Interviewer: What surface does this minibinder cover? Its target is a heterokaryon incompatibility domain-containing protein from Monosporascus.

Target: MPQGFQHVPLKLDRGIRVLDLLPSRKRGAPLQCKTREVRLGGRKVRYEALSYVWGARTGDCPIVCNDQELLVTPSCRDALIQLRRSFRIRTLWIDAICIDQSDSGAPERNEQVMLMGLIYHNATRVWKIISMLTKAGRSS

Starting binder: NIEELFKKFIKSFSKFSGIKIEEVEEFFKKFKGFDEEEIEEYAEKHDSPKVYILLRFLRYLRQILQ

In silico complex, binder last:
């Protein structure tokens, strides 16, 4: 049963979290993901980064992250549904999830914010996700 | 130490992006007095990863200042 969301603190020099988005053949299935720490610029570190529409700072859409409930914005939820694969994990970086947004996480957050340029630079792909205002144009 | 955070970010972003430090600083000046809705409107009109990164950093700075 999911509890209030908490990240495991980062431990590595230049460590970042990446998000393994679990596959589902059903578009309407609950979103499930797990995070893991990787060293930025490390060997065999591969992830795709999300660039999506600026929305409200908080969200009310639940997903399951590390077996815990995490609330995300509708834009973030929709982007994850769009990128979720049928049979394979997709490894992503999303600042709203991968950076600890809690008050107690502020020192870590400041360091992660400093790395954002490099995080996006090292991504294998950056996804631009269409805003809620254009959502009606999506197939579903 | 917000000023230090800002300067470190700008230096790192400038090195990564090839955009001059002065141009990055000038970019942030245009948002003086903007509320969150105005920033959101700008972000929707200016659809690039570099702009997105800059605006996400701006949001984090504003959170620290509150």
């Amino acid at each position: 049963m999911p509890q209030g969301f908490q990240h495991v603190p980062l431990k590595l020099d230049r460590g970042i979290r990446v998000l393994d988005l679990l596959p589902s053949r059903k578009r309407g299935a609950p979103l499930q993901c797990k995070t893991r720490e990787v060293r930025l610029g490390g060997r065999k570190v591969r992830y795709e980064a999300l660039s999506y529409v600026w929305g409200a700072r908080t969200g009310d859409c639940p997903i399951v992250c590390n077996d815990q409930e995490l609330l995300v914005t509708p834009s973030c939820r929709d982007a994850l549904i769009q990128l979720r694969r049928s049979f394979r994990i997709r490894t992503l970086w999303i600042d709203a999830i991968c950076i600890d947004q809690s008050d107690s996480g502020a020192p870590e957050r400041n360091e992660q914010v400093m790395l954002m340029g490099l995080i996006y630079h090292n991504a294998t792909r950056v996804w631009k996700i269409i805003s809620m205002l254009t959502k009606a144009g999506r197939s579903s | 130490n917000i000023e230090e955070l800002f300067k470190k970010f700008i230096k790192s972003f400038s090195k990564f992006s090839g955009i001059k430090i002065e141009e990055v600083e000038e970019f942030f000046k245009k948002f003086k007095g903007f509320d969150e809705e105005e920033i959101e409107e700008y972000a929707e009109k200016h659809d690039s990863p570099k702009v997105y990164i800059l605006l996400r950093f701006l949001r984090y700075l504003r959170q620290i200042l509150q």

Designer: It covers a largely hydrophobic helical face around target V113 and M116, neighbouring strands, and a loop bearing W54, with charges at D95 and K128. Every structure and binding effect here is computed, not measured.

Interviewer: The first step is R56N/R59F. Binder R56 forms a salt bridge with target D95, R59 hydrogen-bonds to the G55 backbone, and both touch W54. Which way does affinity move?

Designer: Downward, by prediction, so the start remains our working design. No reliable pose emerges, but asparagine cannot form that salt bridge, a plausible cost.

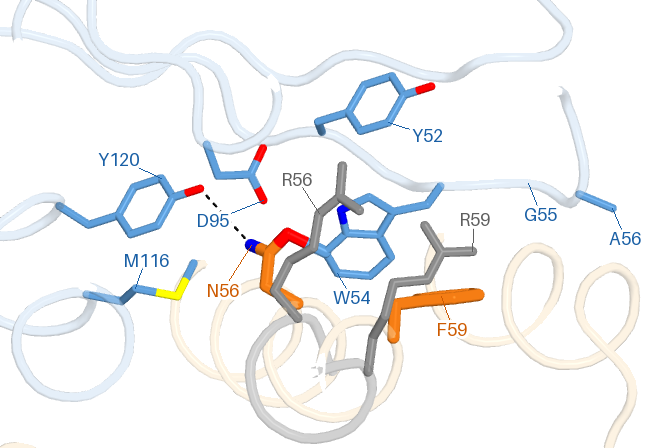
R56N/R59F near target W54, G55 and D95, with old side chains gray, new ones orange and target residues blue. Each close-up shows one of several predicted models, with close polar atoms joined by dashes; the description keeps to bonds found in a majority of the models.

Interviewer: Binder E36 hydrogen-bonds to target W54, and I53 rests against Y120. Will E36D/I53P bind worse?

Designer: No, it is predicted to bind far better and becomes the working design. D36 touches target W54, while P53 meets S51 and Y120. The binder shifts, bringing its F13 and F57 against target M116. Proline near the start of helix 4 may help it settle, though either substitution could be responsible.

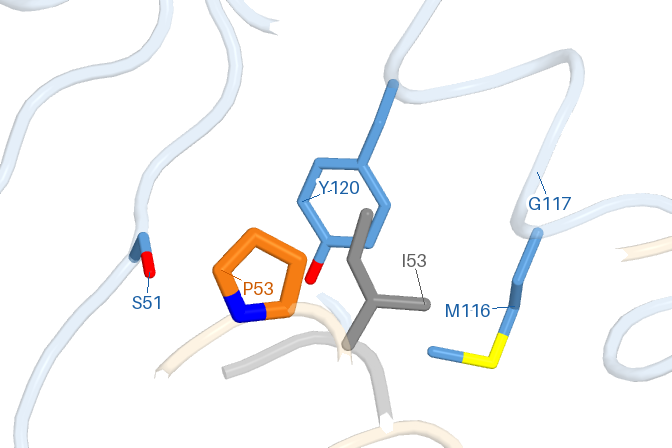
I53P beside target S51 and Y120.

Interviewer: How does K50Q/F57Y affect recognition? Binder K50 has no lasting contact, while F57 lies against target V113 and M116.

Designer: Predicted recognition suffers greatly. Y57 keeps those neighbours, but binder S12 loses its hydrogen bond to the target's M114 backbone. The added hydroxyl may suit this hydrophobic patch poorly.

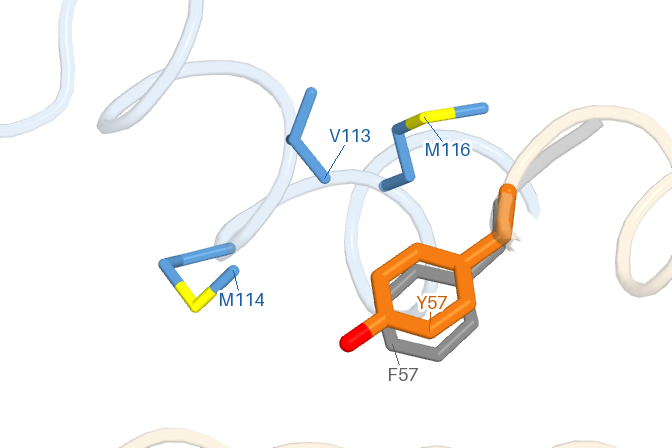
F57Y beside target V113, M114 and M116.

Interviewer: Is Y52H/R59I an improvement? Binder Y52 touches target S51, Y52 and K128, and binder R59 touches W54.

Designer: No, a large predicted regression, without a dependable pose. Histidine, smaller and more polar, may cover the target's strands less well, though its effect isn't isolated.

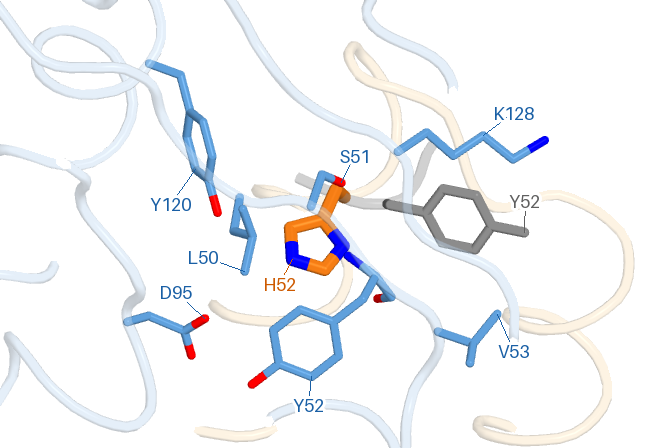
Binder Y52H, overlaid on the earlier pose, near target S51, Y52 and K128.

Interviewer: Binder K8 touches target M114, and D47 pairs with K128. Where does K8M/D47Q send affinity?

Designer: Sharply downward, in the model. Neither new residue holds a contact, and the binder shifts. Removing the charge opposite target K128 probably contributes.

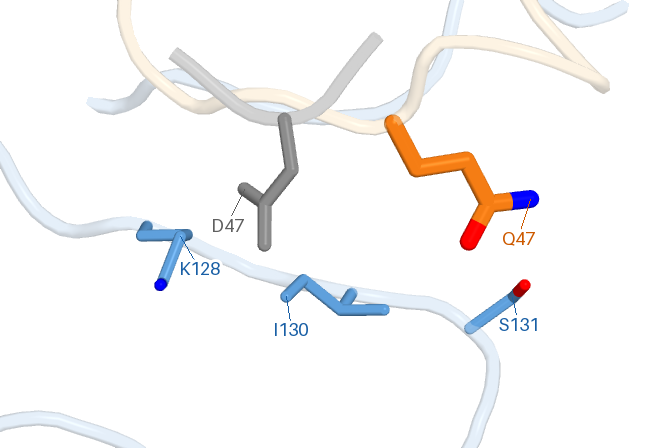
D47Q near target K128 and I130.

Interviewer: Does F16A/Y52H weaken binding? Binder F16 meets target G117, L118 and H121, and binder Y52 lies on the strands.

Designer: Yes, predicted binding is much weaker. The pose is uncertain, but shrinking both aromatic side chains likely sacrifices packing.

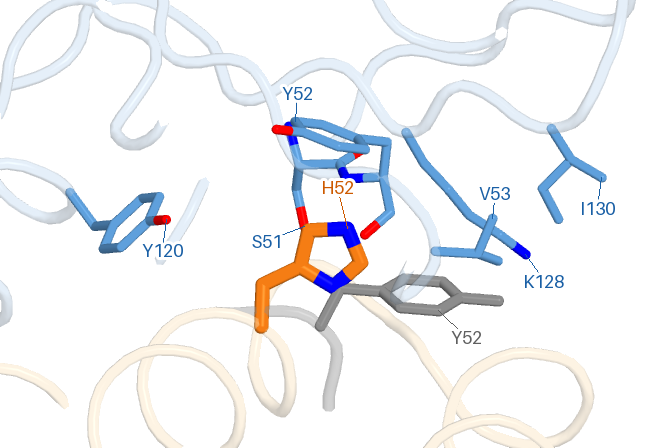
Binder Y52H, overlaid on the earlier pose, near target S51, V53 and K128.

Interviewer: What happens to recognition with F16M/F57V, replacing the rings against target G117, L118 and H121, and against V113 and M116?

Designer: It is expected to suffer badly. Of those partners, M16 keeps only L118 and V57 only M116. Neither seems to supply a ring's broad surface.

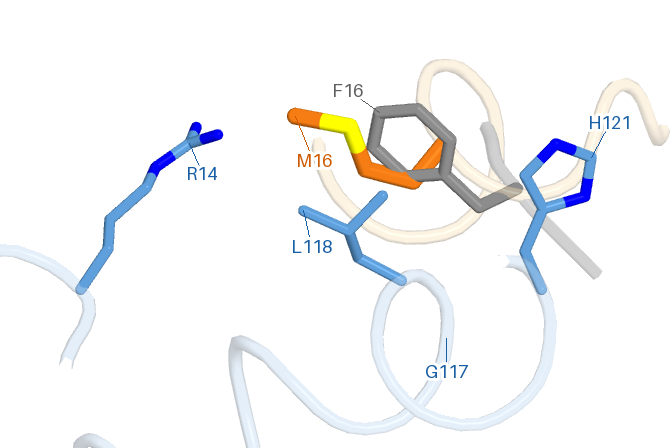
F16M beside target G117, L118 and H121.

Interviewer: Binder E40 touches target W54, and F57 still covers V113 and M116. Does E40K/F57Y improve binding?

Designer: No, the prediction is a severe regression. Both keep their partners, but the pose moves and binder S12 again loses its hydrogen bond. Two setbacks sharing F57Y cast suspicion on the hydroxyl without proving it responsible.

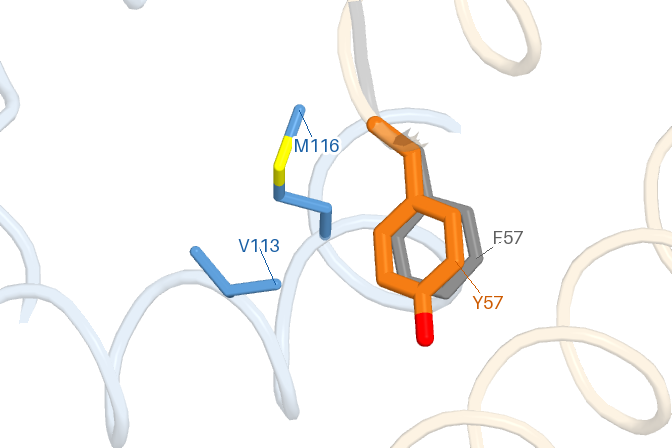
F57Y beside target V113 and M116.

Interviewer: Predict the direction for F13L/F57L. Binder F13 contacts target M116 and G117, next to the patch under F57.

Designer: Affinity likely drops steeply, and no pose is trustworthy. Leucine is still hydrophobic, so size and shape seem to matter at one or both positions.

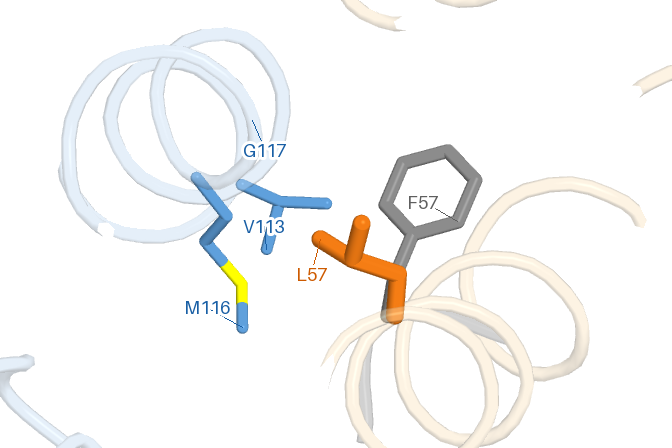
F57L near target V113, M116 and G117.

Interviewer: Will E40V/Y60Q bind worse? Binder E40 touches target W54, while Y60 hydrogen-bonds to D95 and Q101 and lies against I99, R109, V113 and M116.

Designer: No, better by prediction, and both substitutions join the working design. V40 touches target V53 as well as W54, and Q60 keeps the D95 bond and contact with V113 and M116. Valine plausibly suits its nonpolar neighbours, while glutamine offers hydrogen bonding with less bulk.

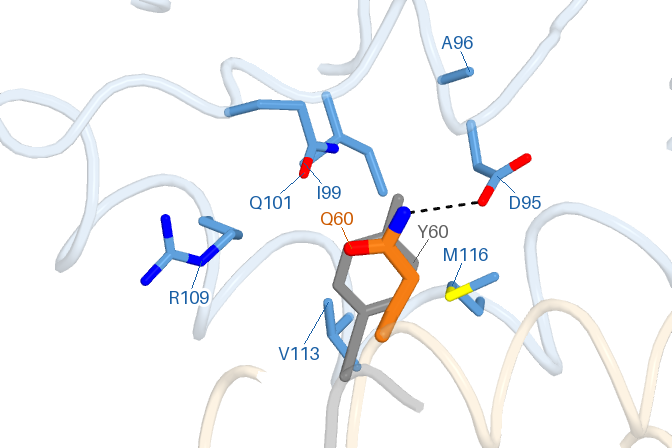
Y60Q near target D95, Q101, V113 and M116.

Interviewer: Help me understand F9M/R59T. Binder F9 touches target N110, V113 and M114. Binder R59 contacts W54 and the G55 backbone, close to target R57.

Designer: Modelled recognition improves, so both carry forward. M9 keeps the same partners, T59 only grazes target W54, and binder R56 now reaches that ring. Relieving repulsion from target R57 may help, as may methionine's flexibility.

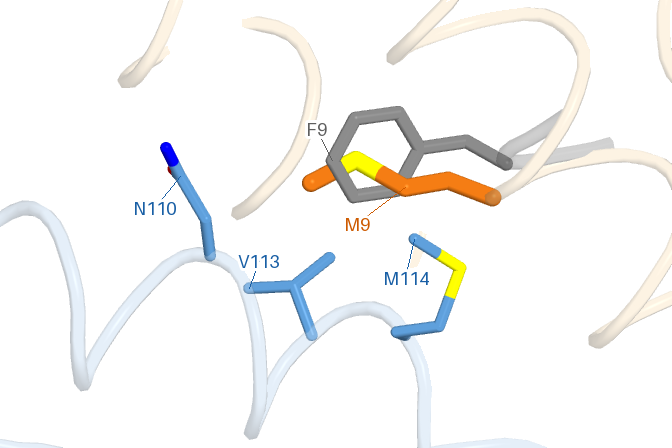
F9M beside target N110, V113 and M114.

Interviewer: Is F16Y/E44L an improvement? Binder F16 sits against target G117, L118 and H121, and E44 against I130.

Designer: No, predicted binding is neither better nor worse, so the working design stays. Those contacts all persist, suggesting that position 16 has room for a hydroxyl on its ring.

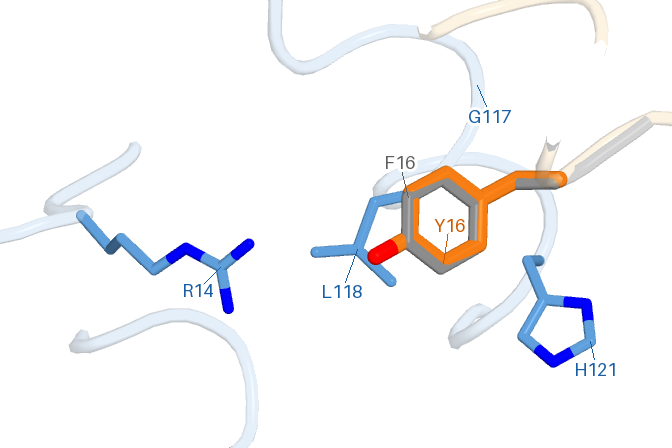
F16Y beside target G117, L118 and H121.

Interviewer: Binder F28 makes no stable target contact, and Q63 hydrogen-bonds to target R109. Which way does F28Y/Q63L move affinity?

Designer: Neither way; it is likely about unchanged, and the pair is left behind. Neither new residue engages the target steadily, so that hydrogen bond appears dispensable.

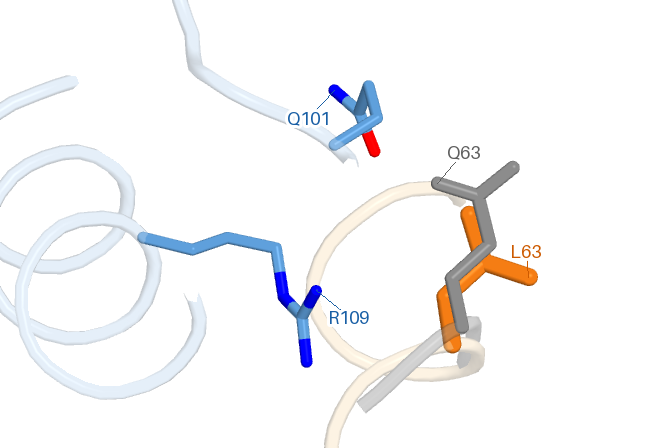
Q63L near target Q101 and R109.

Interviewer: Does K8R/R62L bind worse? Binder K8 touches target M114, and R62 sits near the similarly charged target R57.

Designer: No, about equally in the model, and it isn't kept. R8 still touches M114, while L62 has no lasting contact. Removing this like-charge pairing brings no evident benefit.

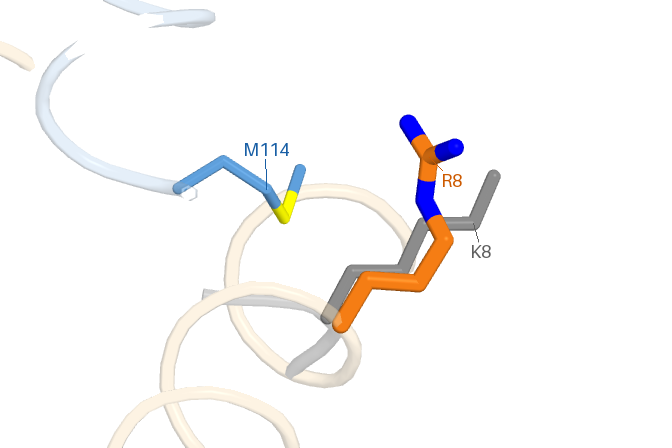
K8R beside target M114.

Interviewer: How does recognition respond to F16Y/Y52F? Binder F16 covers target G117, L118 and H121, and binder Y52 now touches S51, V53 and K128.

Designer: Computed recognition looks essentially the same, leaving the working design unchanged. Both rings keep their partners, so binder position 52 probably relies on its ring more than its hydroxyl.

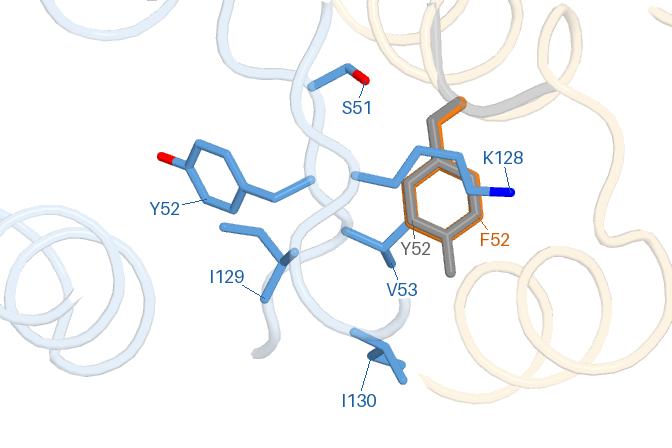
Binder Y52F beside target S51, V53 and K128.

Interviewer: Does E37T/R56P improve binding? Binder E37 has no regular partner, while R56 touches target S51 and W54 and pairs with D95.

Designer: No, it is a predicted regression. T37 reaches target K135 and P56 meets S51 and Y120, but the salt bridge is gone. That loss may explain it, and proline within a helix can also distort the backbone.

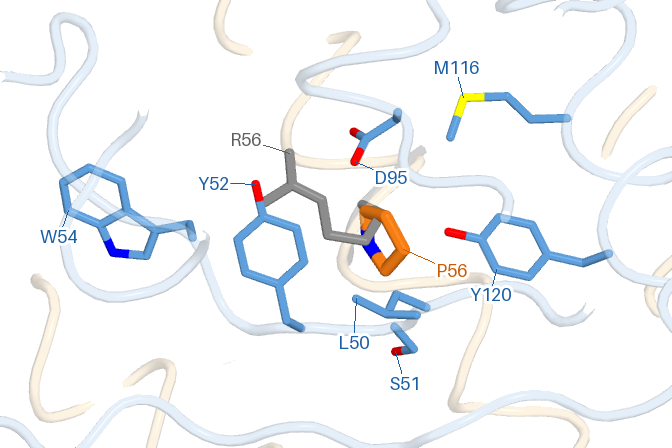
R56P near target S51, W54, D95 and Y120.

Interviewer: Which design comes out best overall?

Designer: The one carrying F9M/E36D/E40V/I53P/R59T/Y60Q, predicted to bind far better than the start, with a confidently modelled interface.

Its sequence: NIEELFKKMIKSFSKFSGIKIEEVEEFFKKFKGFDDEEIVEYAEKHDSPKVYPLLRFLTQLRQILQ

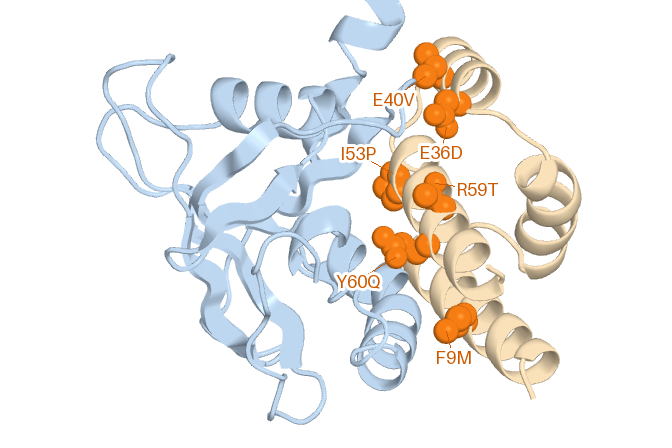
The final complex, with the target pale blue, the binder pale orange and side chains that differ from the start as orange spheres.

Interviewer: What does this target want from a binder?

Designer: Because the substitutions come in pairs, individual preferences are inferences. On the target's helical face from V113 to H121, the predictions favor phenylalanine at binder positions 13 and 57, and phenylalanine or tyrosine at 16. Either ring also serves at binder 52, against the strands. They favor keeping binder D47 opposite target K128, and R56 opposite D95.

Around that core, they favor compact P53 against target Y120, nonpolar V40 against V53 and W54, and flexible M9 against M114. Polar Q60 bonds to target D95, acidic D36 pairs with target R57 in the final model, and small, neutral threonine suits binder 59.

They argue against shrinking the core rings, adding a hydroxyl at binder 57, placing histidine at 52, or removing the charges at 47 and 56.